# Side-chain replacements in a minibinder against a Nocardioides SRPBCC family protein

A lone tryptophan, carried on a loop, is the most distinctive residue of the binding site on this SRPBCC family protein from Nocardioides. The site also takes in a helix rich in leucine, valine and alanine, a leucine and a phenylalanine on strands, and loops of mostly small residues.

Target sequence: MPVVEVVLPVPPAAAFAYLADPRNRPAWQSSLRAVAEVVVPDGDPTAVGVTWTDVTAVPGVRPRLRTVVSEPGRRWAEVGELAGFSATLDLAFGPEPRGTRVVATFTVAGWGVGALLGRLAVVAVRSDLRRAGELMRTAGHE

Starting binder, 63 residues: SEEEEYEENVKLMKQVIDIVRKRSKKKGDKLEKIFLYLEEKYKDNLPQFAMTFILFFFKIIMQ

Predicted complex (target, then binder):
């Protein structure tokens, strides 16, 4: 199961609030041009049941996603579906002396080379999380 | 142009898919060995390679 660990330069509550809000995704996920059709049922953009569409850099590739786990400052997870594949990104947050340790797990279920897709996706997730850390640092957190 | 870059990326991704298929079937390489091969081959910009591969993989299979 592909796992990556990144240390972010903000407290767990701030890291969670930034990463779990789909409206922030285009700023830190380099594969995305935008997010669309964001549905926030109860006014909390980080809650279970929030859904959105990732508008990716490749035309016609537009997965629909849903938040399925939301434990503020501790854990967040999403599930996305496209073309018969489903993918889960699970983020676990832990405190560090000067920030947050995030353990990201990415899994893909589907036909064929799903494990290879998952392994490659973790490489991209690590890079995206490092970008998110830089954005949070420049926003004056610490 | 964007159209030329897109077609070049599609061609590249088909070649990579063929590499994976051949190493898996012909040499019997397990997925981990194939991943290590791809990591070494594209190490100069692995995150970009990974992202491009995944997006174009879905584009190809959706056609």

All structures and effects on binding described here come from a structure prediction model, so they are plausible estimates and not measurements.

The starting binder engages the target mainly through its helix 3, from Leu46 to Met62. Each variant is made from the best design so far, called the parent sequence, and is compared with it. Residues belong to the binder unless marked as the target's.

## Phe56Tyr

Phe56Tyr is predicted to strengthen binding and is carried forward. Either ring rests on target Val58 from helix 3, and the added hydroxyl shows no hydrogen bond to the target. Elsewhere, Val16 reaches target Leu116, Val20 reaches target Trp111, and Glu32 forms a salt bridge with target Arg119, so the benefit may be indirect.

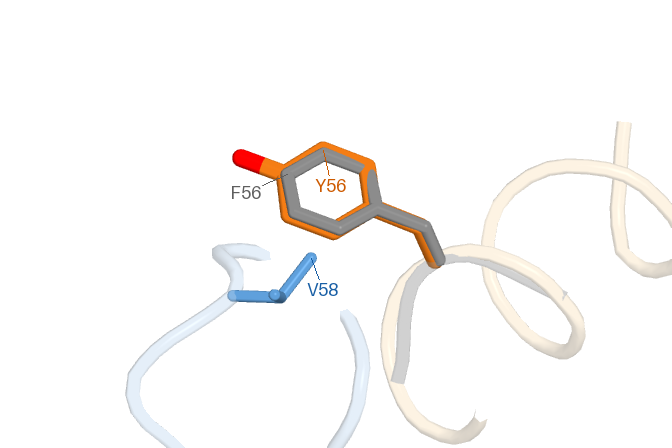
Phe56Tyr beside target Val58, with the old side chain in gray, the new one in orange and the target residue in blue. Only one of the repeated predictions is pictured each time, with dashes for its possible hydrogen bonds; the discussion ignores those that don't recur across predictions.

## Leu46Ile and Leu55Lys

The variant combining Leu46Ile and Leu55Lys ranks far worse and is discarded. In helix 3 of the parent sequence, Leu46 touches target Val123, and Leu55 lies against target Thr56 and Val58. The variant cannot be placed reliably on the target. A lysine charge in a largely nonpolar contact is a plausible cause, but the effect of the β-branched isoleucine cannot be separated from it.

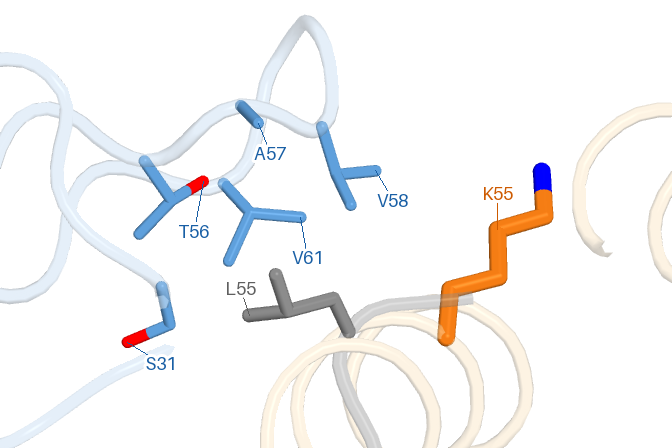
Leu55Lys with target Ser31, Thr56, Ala57, Val58 and Val61.

## Ala50Arg

Ala50Arg is superior by the score and enters the parent sequence. In helix 3, the alanine contacts target Leu120, whereas the arginine lies against target Val123. The binder shifts, bringing Asn9 of helix 1 onto target Leu120 and Leu12 onto target Arg119 and Leu120. Val20 leaves target Trp111 and Val113, and the Glu32 salt bridge is lost. The gain may owe more to this new seating than to the arginine itself.

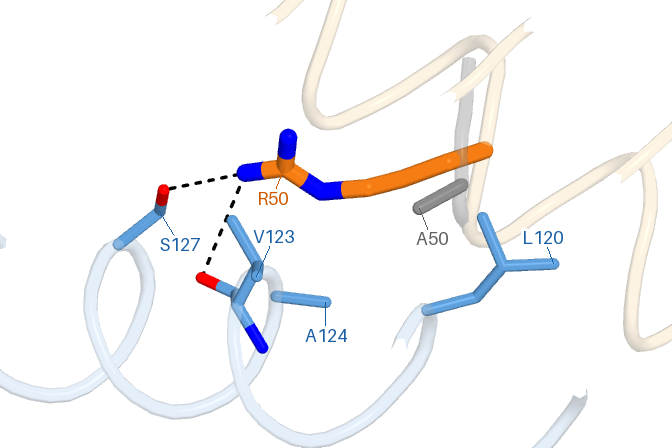
Ala50Arg with target Leu120, Val123, Ala124 and Ser127.

## Phe57Tyr

Phe57Tyr is predicted to be very harmful and is not kept. The phenylalanine, in helix 3, contacts target Phe85 and Leu117. Tyrosine retains target Leu117 but exchanges target Phe85 for Val113. Gln15 also leaves target Leu116 and Ile61 leaves target Trp111, while Gln48 gains a hydrogen bond to the backbone of target Ser30. The hydroxyl is probably poorly accommodated among these nonpolar side chains.

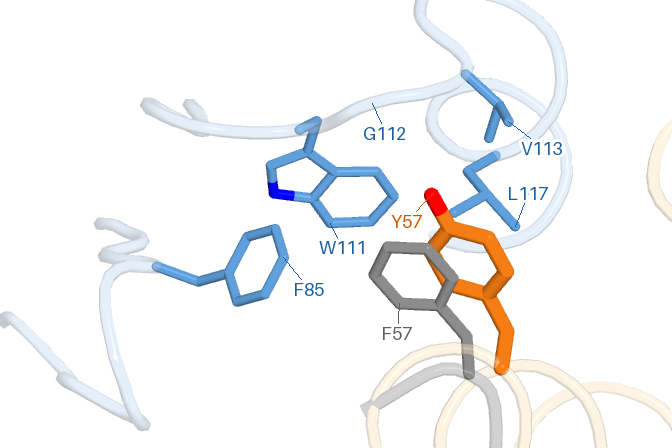
Phe57Tyr with target Phe85, Trp111, Val113 and Leu117.

## Ile61Val

Ile61Val is predicted to be harmless but brings no gain, so isoleucine stays. Near the end of helix 3, Ile61 touches target Ala83, Phe85 and Trp111. Valine, one carbon smaller, reaches only the tryptophan, which suggests that the other contacts contribute little.

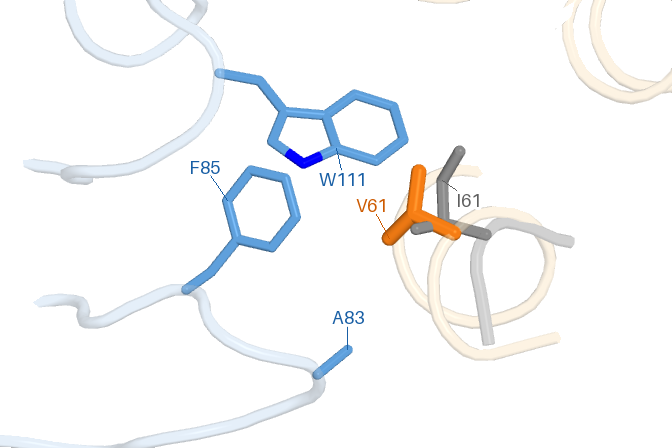
Ile61Val with target Ala83, Phe85 and Trp111.

## Phe58Val

Phe58Val is predicted to weaken binding greatly and is rejected. The ring extends from helix 3 onto the target's strand residues Leu82 and Phe85, and with valine no dependable binding arrangement emerges. Valine is probably too short to fill this space, and it is also less favorable in a helix.

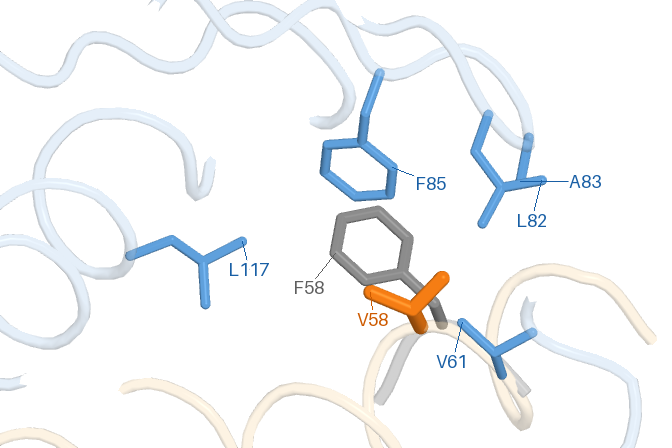
Phe58Val with target Val61, Leu82, Ala83, Phe85 and Leu117.

## Tyr56Phe

The reversion Tyr56Phe ranks about level with the parent sequence, which keeps its tyrosine. Both rings again lie on target Val58. The hydroxyl appears dispensable in this background, consistent with its earlier benefit being indirect.

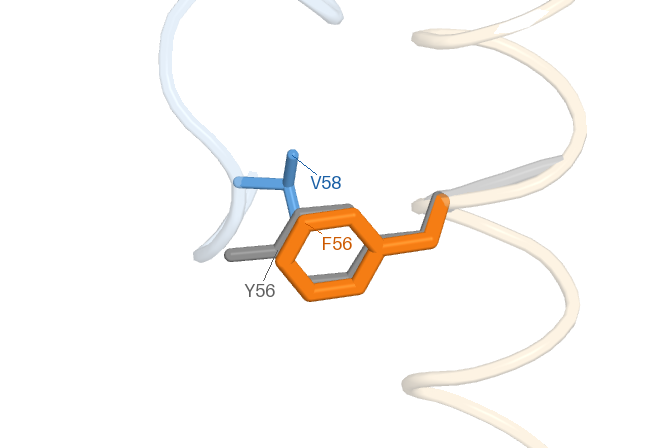
Tyr56Phe beside target Val58.

## Gln15Met

Gln15Met is far inferior by the score and is dropped. Gln15, in helix 1, rests against target Leu116, but the position of the methionine variant on the target is uncertain. Methionine would ordinarily suit a leucine neighbor, so the contacts do not explain this result.

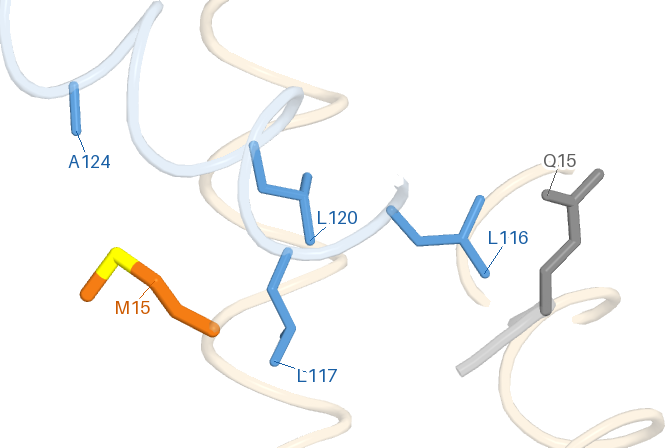
Gln15Met, overlaid on the pose of the parent sequence, with target Leu116, Leu117, Leu120 and Ala124.

## Ile19Ser

Ile19Ser leaves predicted binding essentially unchanged and is not adopted. Both side chains touch target Val113 from helix 1. Since a small polar residue serves about as well as isoleucine, this contact probably depends little on hydrophobic bulk.

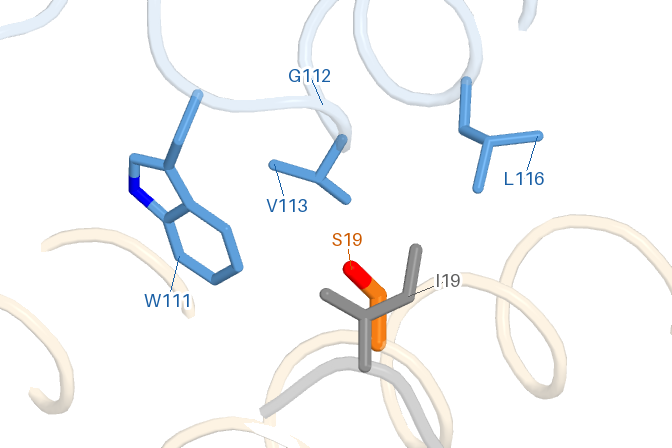
Ile19Ser with target Trp111, Gly112, Val113 and Leu116.

## Arg50Ser

With Arg50Ser the design ranks far worse, and arginine is retained. Arg50 lies against target Val123, while the serine variant has no well-defined placement. Small size alone is an unlikely cause, because earlier designs dock with alanine here. A hydroxyl close to the backbone may suit this nonpolar surface less well than a methyl group or the aliphatic stem of arginine, and serine is also a poorer helix former than either residue.

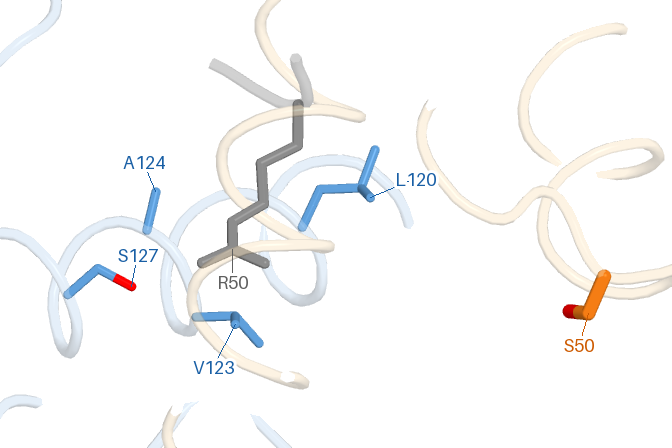
Arg50Ser, overlaid on the pose of the parent sequence, with target Leu120, Val123, Ala124 and Ser127.

## Glu5Met and Val16Ile

Together, Glu5Met and Val16Ile are predicted to be helpful, and both helix 1 replacements are carried forward. Residue 5 only grazes target Val123 and Arg126, whether it is glutamate or methionine. Ile16 keeps the valine's contacts with target Leu116 and Leu117 and adds target Val113, while Arg50 gains target Leu120. Fuller packing by isoleucine against the target helix is a reasonable explanation, although neither replacement is tested alone and the credit cannot be assigned.

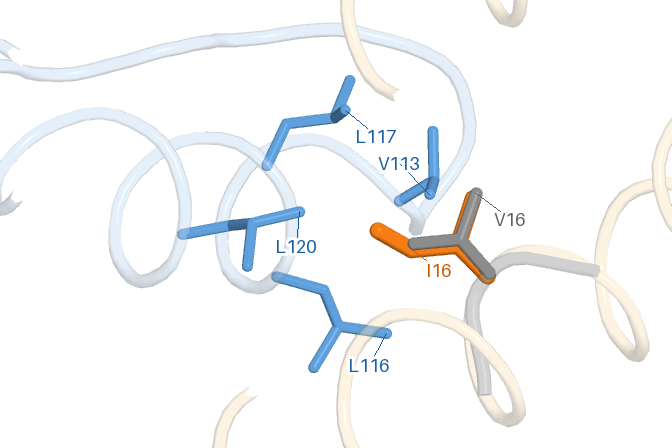
Val16Ile with target Val113, Leu116, Leu117 and Leu120.

## Met51Leu and Phe57Leu

The pair Met51Leu and Phe57Leu is about equal by the score, and the parent sequence stands. In helix 3, Leu51 keeps the methionine's contact with target Ser31 and adds target Ser30. Leu57 loses target Val113 but holds target Phe85 and Leu117. Ile54 and Phe58 now also reach target Leu117, and Ile61 leaves target Ala83. Position 57 may therefore need a nonpolar side chain more than an aromatic one, unless the replacements offset each other.

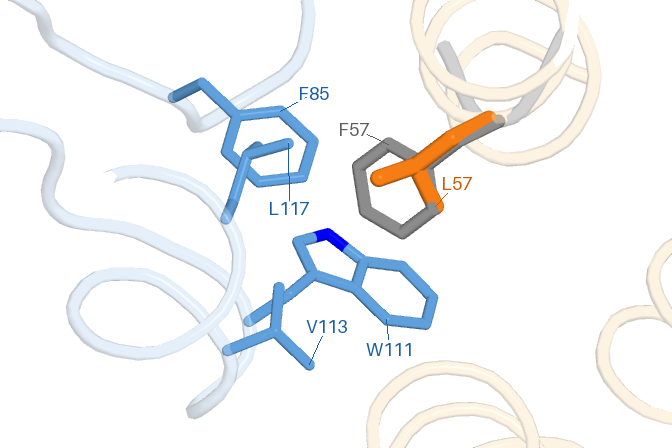
Phe57Leu with target Phe85, Trp111, Val113 and Leu117.

## Phe57Tyr in the Met5 and Ile16 background

Applied to the current parent sequence, Phe57Tyr again ranks far worse and is discarded. The ring keeps target Val113 and Leu117 but once more loses target Phe85. Gln15, Arg23 and Ile61 part from target Leu116, Trp111 and Ala83, respectively. Arg50 gains a contact with target Ala124 and a hydrogen bond to target Ser127, which evidently do not compensate. Since phenylalanine and leucine both reach target Phe85, the hydroxyl is the likely problem.

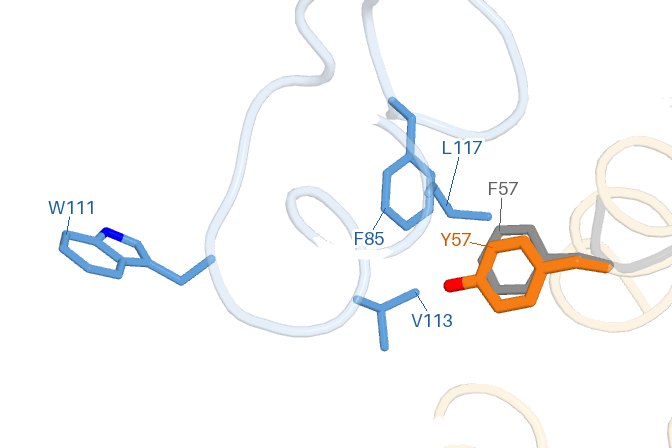
Phe57Tyr among target Phe85, Trp111, Val113 and Leu117.

## Arg50Ala

The reversion Arg50Ala is predicted to strengthen binding greatly, and this variant becomes the parent sequence. Alanine keeps the contact with target Leu120 and gives up target Val123. That valine is taken up by Leu46 and Pro47, and Pro47 also meets target Ser127, as though the small side chain lets the start of helix 3 settle closer.

The order of alanine and arginine is thus the opposite of that seen earlier, and the backgrounds differ only by Glu5Met and Val16Ile. One reading is that helix 1 now holds its place without the arginine, whose bulk has become a cost.

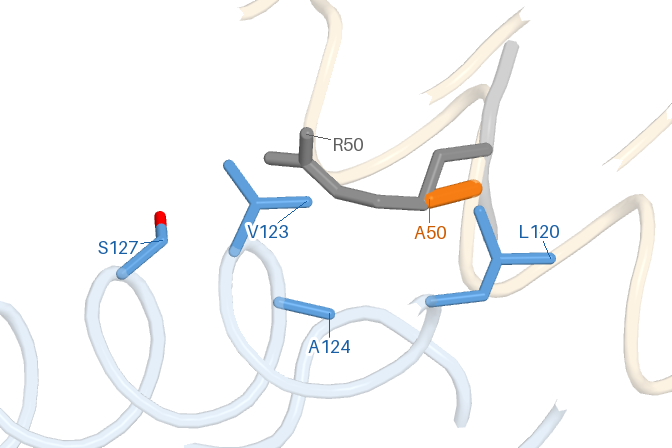
Arg50Ala with target Leu120, Val123, Ala124 and Ser127.

## Leu12Pro

Leu12Pro is predicted to be harmful and is not kept. Leucine lies against target Arg119 and Leu120, whereas proline touches target Leu116 instead, and Asn9 loses target Leu120. Proline lacks a backbone amide hydrogen and probably distorts helix 1, in addition to removing the leucine's packing.

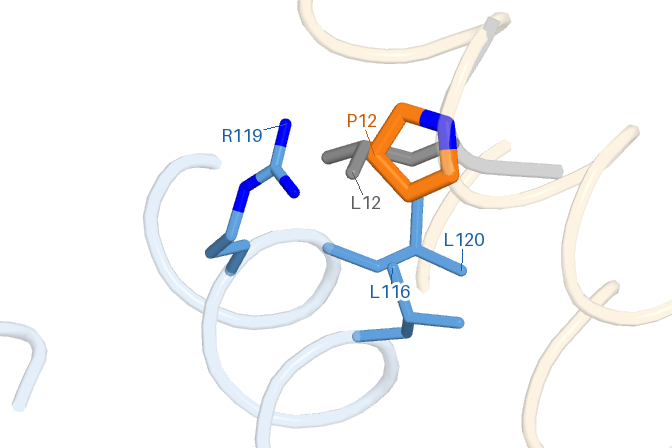
Leu12Pro with target Leu116, Arg119 and Leu120.

## Leu12Tyr and Pro47Tyr

The variant with Leu12Tyr and Pro47Tyr is inferior by the score and is set aside. Tyr12 keeps target Arg119 and Leu120 and adds target Leu116. Tyr47, at the start of helix 3, keeps target Val123 and Ser127 and adds target Ser30. These broader contacts do not explain the decline. The large rings may crowd the target helix, but either replacement could be responsible.

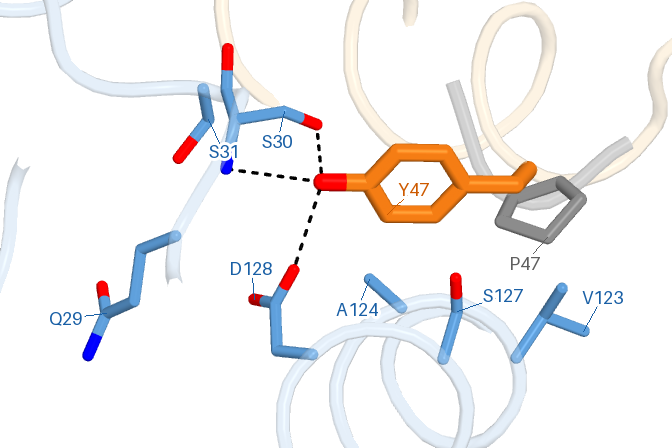
Pro47Tyr with target Ser30, Ser31, Val123, Ala124 and Ser127.

## Leu55Trp

Leu55Trp is predicted to be harmless, with no clear advantage, and leucine remains. Tryptophan preserves the contacts with target Thr56 and Val58, extends to target Val61 and Pro63, and forms a hydrogen bond with target Ser31. There appears to be room for a large ring at this helix 3 position, but little reward for filling it.

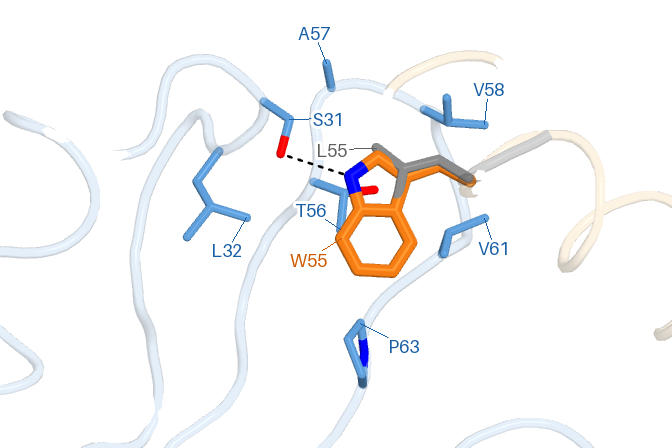
Leu55Trp with target Ser31, Thr56, Val58, Val61 and Pro63.

## Thr52Trp

Thr52Trp ranks about the same as the parent sequence and is not carried forward. The threonine, in helix 3, scarcely reaches target Val58, while tryptophan lies on target Ala57 and Val58. Leu55 gains target Ser31 and Phe58 gains target Val61, but Met51 loses target Ala124 and Ile54 loses target Leu117. Gains on the target's loops may cancel losses on its helix.

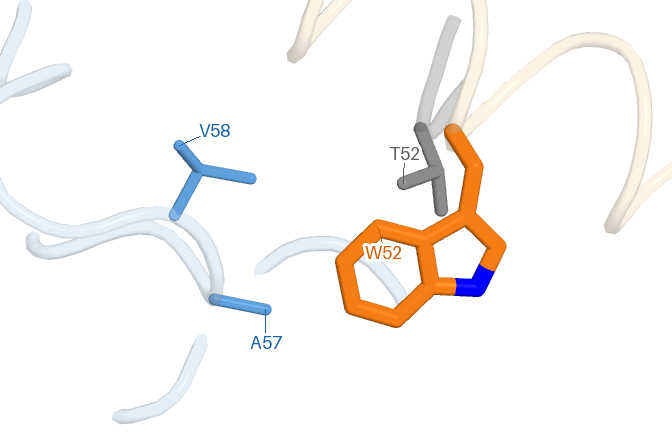
Thr52Trp with target Ala57 and Val58.

## The final design: Glu5Met, Val16Ile and Phe56Tyr

The best design overall is the variant produced by Arg50Ala. It ranks far better than the starting binder, and its interface is predicted with confidence. With position 50 back at alanine, the net replacements are Glu5Met, Val16Ile and Phe56Tyr.

Final sequence: SEEEMYEENVKLMKQIIDIVRKRSKKKGDKLEKIFLYLEEKYKDNLPQFAMTFILYFFKIIMQ

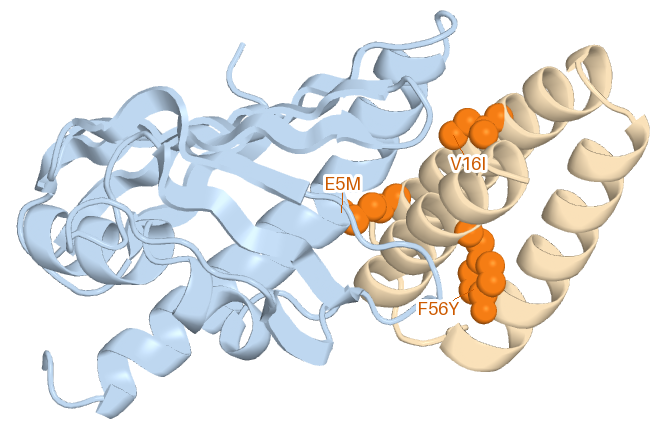
The whole final complex, with the target in pale blue, the binder in pale orange and the side chains from Glu5Met, Val16Ile and Phe56Tyr as orange spheres.

## What this target wants from a binder

The predictions favor a largely nonpolar face built on helix 3. Phe57 and Phe58 cover the patch formed by target Leu82, Phe85, Trp111 and Leu117. Position 58 appears to need a large hydrophobic side chain, and position 57 a wholly nonpolar one, with leucine tolerated alongside Met51Leu. Ala50, Phe53 and Ile54 gather around target Leu120, and in the final background alanine is preferred at 50, with Leu46 and Pro47 on target Val123. Near target Val58, position 55 accepts leucine or tryptophan and position 56 tyrosine or phenylalanine. Gln48 and Lys59 supply hydrogen bonds to target Ser30 and the backbone of target Pro59, though their value is untested.

Helix 1 supports this face along the target helix, where the favored combination has leucine at 12, glutamine at 15 and isoleucine at 16, the last introduced together with Met5. Positions 19 and 61 tolerate smaller side chains, and position 52 a larger one.

The predictions disfavor tyrosine at 57, valine at 58, serine at 50, methionine at 15 and proline at 12, as well as the pairs Leu46Ile with Leu55Lys and Leu12Tyr with Pro47Tyr. Overall, they favor closely fitted nonpolar side chains over bulk that merely adds contacts.